Q: What is the target, and where does the binder sit on it?

A: It is a STAS domain-containing protein from Streptomycetaceae. The site is a mostly helical, largely nonpolar patch that also includes a glutamate and a threonine. All structures and binding outcomes here are computed predictions, not measurements.

Q: The target sequence is: MSIQWDLDHSGGVDLLRLSGYLGQDALHRFTGAVDWARAHRTGPVIIDLSALRGWNAEGEAAIVDAAARLGTDHGPPAVCGLEDRVAPLIATAHALGILRIHPDSATARTALAMP

The starting binder, an 85-residue miniprotein, is: MTREEIKRKIEEKLAQLIEMLHQSSPPEDFLRVVGEAVDYFVMLPDVYVRRRYKLLVDAYEQKTGIRLGLDYMFEEMGRLVEAAN

Predicted starting complex, target first:
Amino acid sequence: MSIQWDLDHSGGVDLLRLSGYLGQDALHRFTGAVDWARAHRTGPVIIDLSALRGWNAEGEAAIVDAAARLGTDHGPPAVCGLEDRVAPLIATAHALGILRIHPDSATARTALAMP
Amino acid sequence: MTREEIKRKIEEKLAQLIEMLHQSSPPEDFLRVVGEAVDYFVMLPDVYVRRRYKLLVDAYEQKTGIRLGLDYMFEEMGRLVEAAN
């Protein structure tokens, strides 16, 4: 089981949307998506998890690693779409300042799309 | 100790380490608390706990520029998680 992804550059941010299941089989493709987002960055990055069915520990660790790689001098990227799902690695990364957490992409866009 | 008490101690040590990282505490103090956290970890090995401690250690090293030399410890913790499953 794997993921699909797309990267939307509109609205002054780069929205990386994920769908499917982010586990061991998906790590290869997720790493490729992050590499693409870094190479084609036009603004702050938002990683949108709202269409993911789920992840395991390796998938959650990959999200944190991606956030560490996507940070800039203007701050860390945002993660959104966790909803009520348990994400202890993402919560720890948030406490460490590696990423920001917002409930949805609209909220994250507002927080990150600054002049 | 019950399972819940061990989990509570693990969370306490994680919170303590995060604060010490923010304050750039000396490496000997940071390592002492890591050791205390590992003592609780061995009672209830868990893949998420191991990864959270690894993230904290990496963040401390990145912020301070100090290498703590804990790779072998994290390898042993990984083996304990596998043995517990």

Each design is compared with the parent sequence, meaning the best so far. In binder helix 3, Arg51 forms a salt bridge with target Glu58 and rests on Ala61 and Leu89, while Leu56 grazes target Leu96. Is Arg51→Glu with Leu56→Arg tolerated without loss of predicted affinity?

A: No, much of it is lost, and no reliable pose emerges. Glu51 may repel target Glu58, and Arg56 brings charge near a nonpolar surface, but their effects cannot be separated.

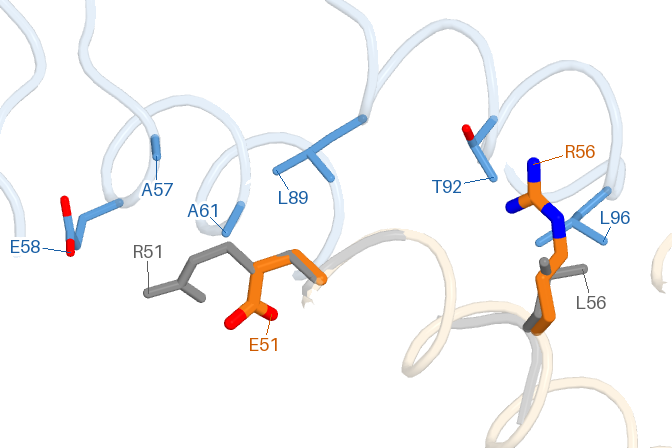
Arg51→Glu and Leu56→Arg overlaid on the parent pose, with old side chains gray, new ones orange and target residues, including Glu58 and Leu96, blue. Throughout, dashed lines are the polar contacts of just the one model drawn; the text follows the consensus of the predictions, so the two can differ.

Q: Leu56→Trp changes only the residue grazing target Leu96. Is this design predicted to bind more strongly than the parent sequence?

A: No, far more weakly. Its placement is uncertain, perhaps because the bulky indole does not fit.

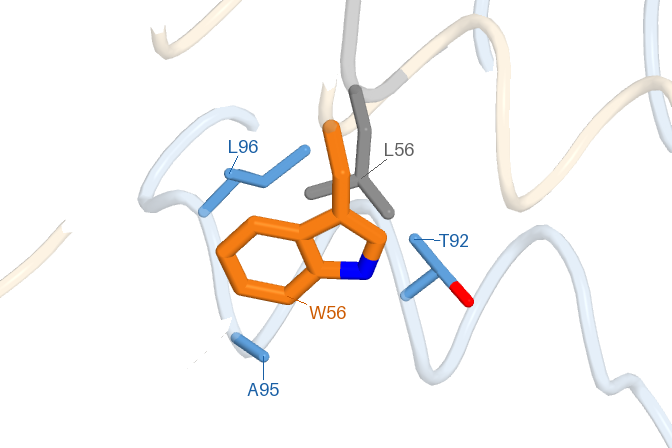
Leu56→Trp beside target Thr92, Ala95 and Leu96.

Q: At the same spot, which better describes Leu56→Lys, a stronger predicted binder or a weaker one?

A: A much weaker one, with no dependable pose. A charged group probably makes a poor neighbor for target Leu96.

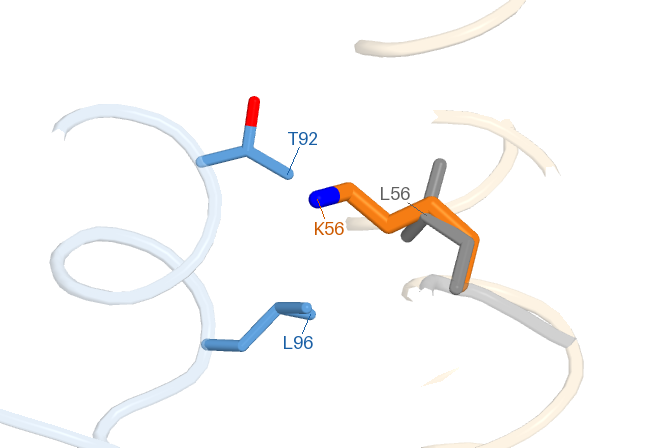
Leu56→Lys overlaid on the parent pose, near target Thr92 and Leu96.

Q: Binder Arg52, also in helix 3, lies against target Pro88, Leu89 and Thr92 and hydrogen-bonds to that threonine. Would Arg52→Tyr be a gain or a loss?

A: A large predicted loss, leaving no trustworthy pose. A rigid ring presumably cannot follow the surface as arginine's flexible chain does.

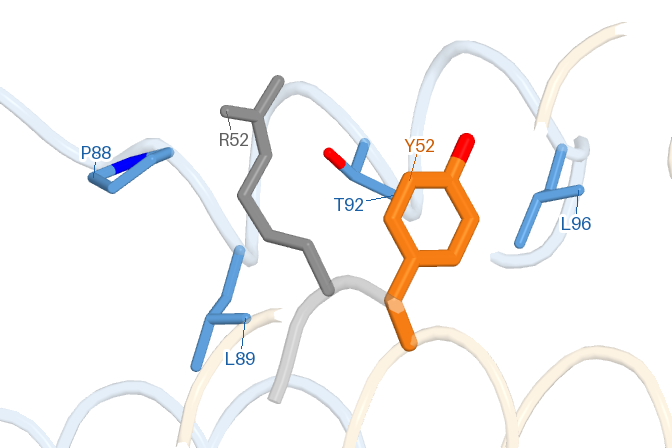
Arg52→Tyr with target Pro88, Leu89, Thr92 and Leu96.

Q: Is replacing that same arginine with an acid, Arg52→Glu, tolerated without loss of affinity?

A: No, predicted affinity falls. Glu52 still touches target Leu89 and hydrogen-bonds to Thr92, but stops packing against Pro88 and Thr92. Binder Tyr48 also loses its hydrogen bond to the target's Ala57 backbone. The shorter side chain likely covers too little surface.

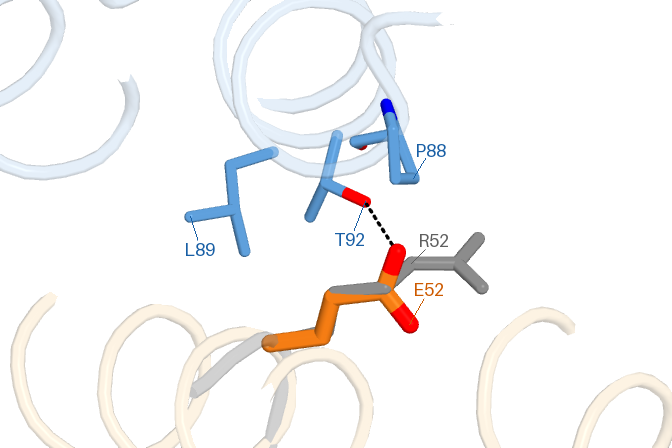
Arg52→Glu with target Pro88, Leu89 and Thr92.

Q: Arg51→Phe replaces the salt-bridge partner of target Glu58. Is this a stronger binder than the parent sequence?

A: No, it is predicted to be about equivalent, so Arg51 stays. The ring lies against target Ala57, Glu58, Ala61 and Leu89, while binder Tyr48 loses its hydrogen bond and Arg52 leaves target Pro88. Nonpolar packing may offset the missing salt bridge.

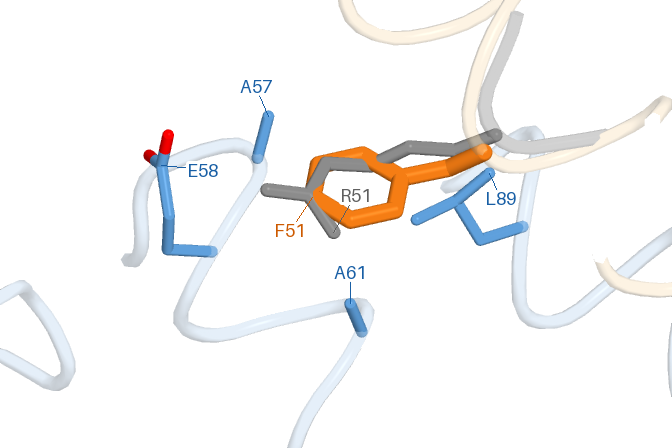
Arg51→Phe among target Ala57, Glu58, Ala61 and Leu89.

Q: Binder Leu55, in helix 3, nestles among target Val64, Thr92, Ala93, Leu96 and Ile98, and Arg52 hydrogen-bonds to target Thr92. Does Arg52→Lys with Leu55→Tyr make a stronger binder or a weaker one?

A: A far weaker one in the prediction, without a reliable pose. Tyrosine may crowd the pocket and lysine may miss arginine's contacts; either could be responsible.

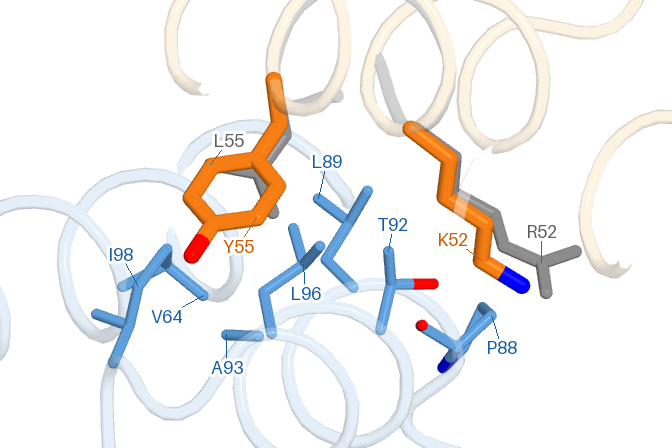
Arg52→Lys and Leu55→Tyr overlaid on the parent pose, near target Val64, Pro88, Thr92 and Leu96.

Q: Would Leu55→Phe alone, in that same pocket, be a gain or a loss?

A: A large computed loss, and the binder's position is uncertain. Phenylalanine is nonpolar too, which suggests that size and shape matter here.

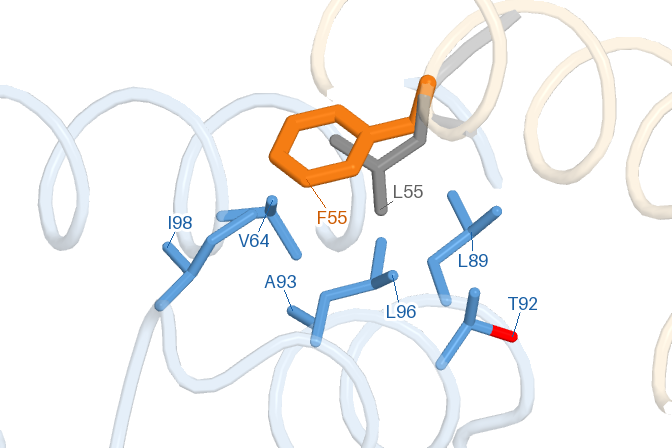
Leu55→Phe overlaid on the parent pose, among target Val64, Ala93, Leu96 and Ile98.

Q: Arg52→Leu with Leu55→Gly changes both the partner of target Thr92 and the pocket residue. Is the pair tolerated without loss of affinity?

A: No, predicted affinity drops sharply, and no clear pose remains. Leucine's side chain cannot hydrogen-bond, and glycine would empty the pocket and may loosen the helix. Their shares in the loss are unknown.

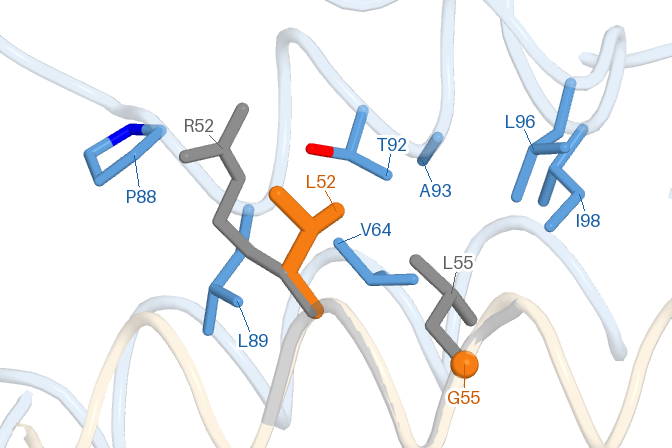
Arg52→Leu and Leu55→Gly overlaid on the parent pose, near target Val64, Pro88, Thr92 and Leu96.

Q: Binder Val47, in helix 3, rests on target Ala57. Is the Val47→Leu design a stronger binder than the parent sequence?

A: No, modelled binding is about the same. Leucine only brushes Ala57, so this contact probably matters little. The starting binder remains the parent sequence.

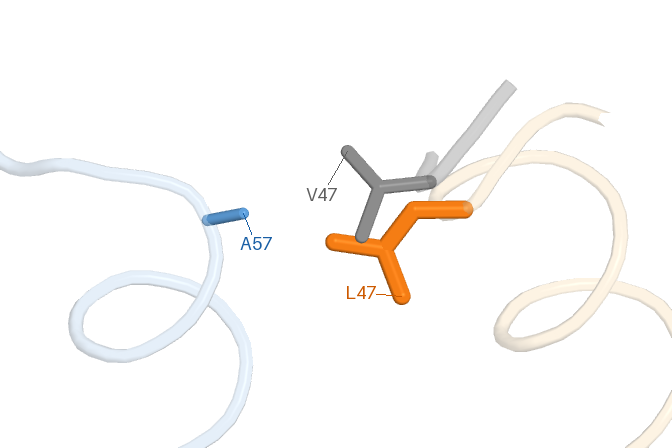
Val47→Leu beside target Ala57.

Q: Farther along helix 3, binder Ala59 touches target Leu96. Which better describes Ala59→Val, stronger or weaker?

A: Stronger, by prediction, and it becomes the parent sequence. Valine meets the target's loop residue Ile98, its extra methyl groups plausibly reaching nonpolar surface that alanine cannot.

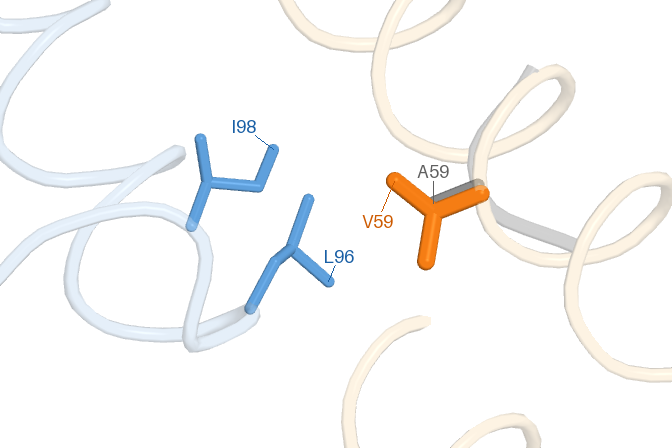
Ala59→Val with target Leu96 and Ile98.

Q: In binder helix 1, Leu21 makes only glancing contact with target Leu96. Would Leu21→Val be a gain or a loss?

A: A predicted gain, and it is carried forward. Binder Val21 and His22 now press on target Leu96, and binder Ile18 on target Ala95, though Leu55 loses target Ile98. The smaller side chain may let helix 1 settle closer.

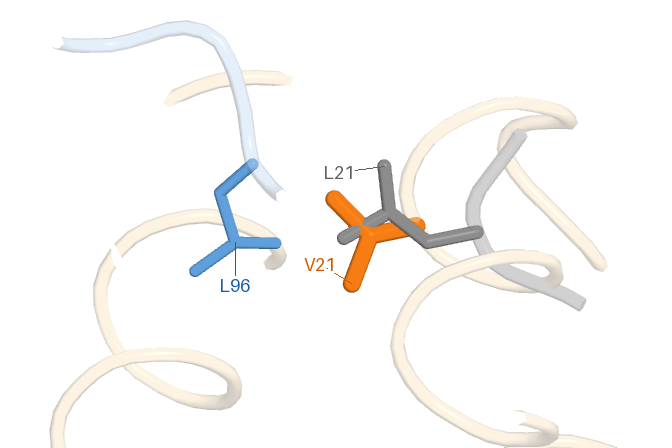
Leu21→Val beside target Leu96.

Q: Binder Leu56 now sits against target Leu96. Is Leu56→Tyr tolerated without loss of affinity?

A: No, the expected loss is large. Tyrosine contacts target Thr92 and Leu96, and binder Tyr48 gains target Leu89. However, binder His22 loses a hydrogen bond to the target's Ala95 backbone, and Arg52 comes off target Pro88 and Leu89. The ring seems to fit only at its neighbors' expense.

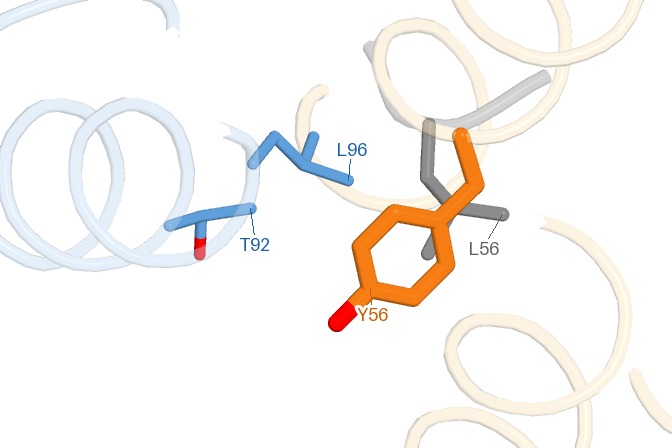
Leu56→Tyr with target Thr92 and Leu96.

Q: Leu56→Ile alters the same contact with target Leu96. Is this design a stronger binder than the parent sequence?

A: Yes, it is predicted to be stronger, and the replacement is kept. Isoleucine touches target Thr92 as well as Leu96. Branching nearer the backbone probably improves the fit without adding bulk or charge.

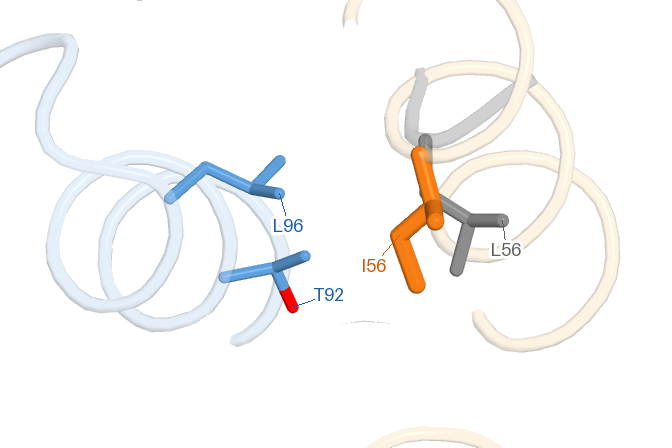
Leu56→Ile with target Thr92 and Leu96.

Q: Binder Arg52 still spans target Pro88, Leu89 and Thr92, while Leu55 touches target Val64, Leu89, Thr92, Ala93 and Leu96. Is Arg52→Gln with Leu55→Phe stronger or weaker?

A: Weaker, as modelled. Gln52 touches target Leu89 and hydrogen-bonds to Thr92 and the Pro88 backbone. Phe55 gains target Ile98 but loses Leu89 and Thr92, while binder Tyr48 picks up Leu89. Reduced packing around Thr92 may outweigh the gains, though neither replacement can be blamed alone.

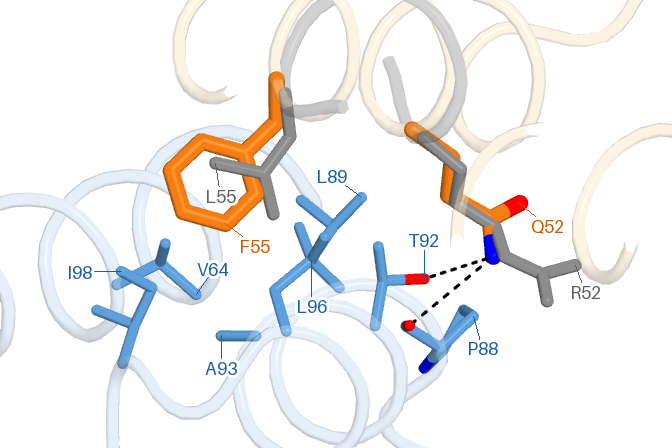
Arg52→Gln and Leu55→Phe among target Val64, Pro88, Leu89, Thr92 and Ile98.

Q: In helix 3, binder Tyr48 lies on target Ala57 and Pro88, while Tyr53 has no consistent target contact. Would Tyr48→Thr with Tyr53→Ile be a gain or a loss?

A: A predicted gain, and both are kept. Thr48 retains target Pro88, and Ile53 also lacks steady contact. Binder Arg51 gains a hydrogen bond to the target's Ala57 backbone and packing on Ala61, while Leu55 trades target Leu89 and Thr92 for Ile98. A smaller residue 48 may make room for Arg51, but Ile53 could contribute in ways the contacts do not show.

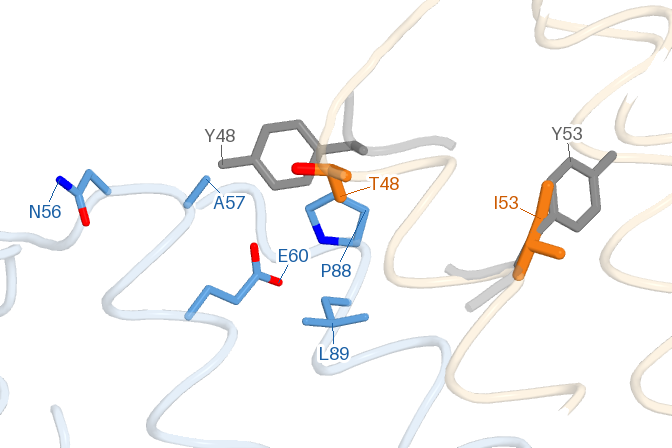
Tyr48→Thr and Tyr53→Ile, shown with target Ala57, Pro88 and Leu89.

Q: Which design is best overall?

A: The one combining Leu21→Val, Tyr48→Thr, Tyr53→Ile, Leu56→Ile and Ala59→Val. It is predicted to bind far better than the start, with a confidently modelled interface. Its sequence is: MTREEIKRKIEEKLAQLIEMVHQSSPPEDFLRVVGEAVDYFVMLPDVTVRRRIKLIVDVYEQKTGIRLGLDYMFEEMGRLVEAAN

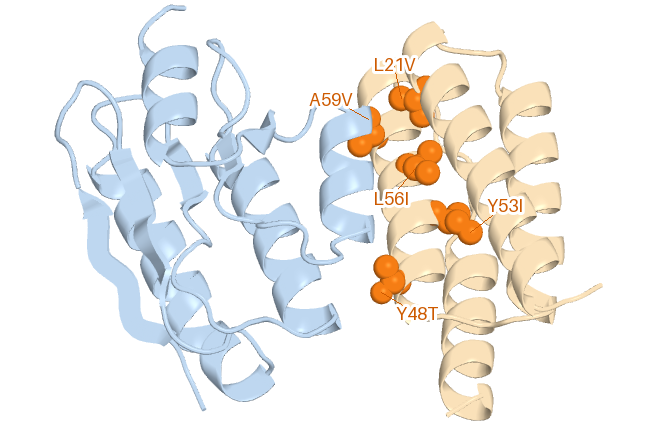
The whole final complex, with the target pale blue, the binder pale orange and side chains that differ from the start as orange spheres.

Q: What does this target want from a binder?

A: The predictions favor compact aliphatic side chains around target Leu96 and Ile98: leucine at binder position 55, isoleucine at 56 and valine at 59. From helix 1, Ile18, Val21 and His22 also meet target Leu96, with the histidine hydrogen-bonding to the Ala95 backbone.

They also favor arginine at 52, which combines packing with a hydrogen bond to target Thr92. Arginine at 51 pairs with target Glu58, although phenylalanine does about as well in the starting binder. Binder Thr48 and Ile53 are supported only as a pair.

They disfavor aromatic rings at 55 and 56, lysine at 56, and tyrosine or glutamate at 52. Glutamate at 51, glycine at 55 and arginine at 56 also look risky, though each appears only alongside another replacement.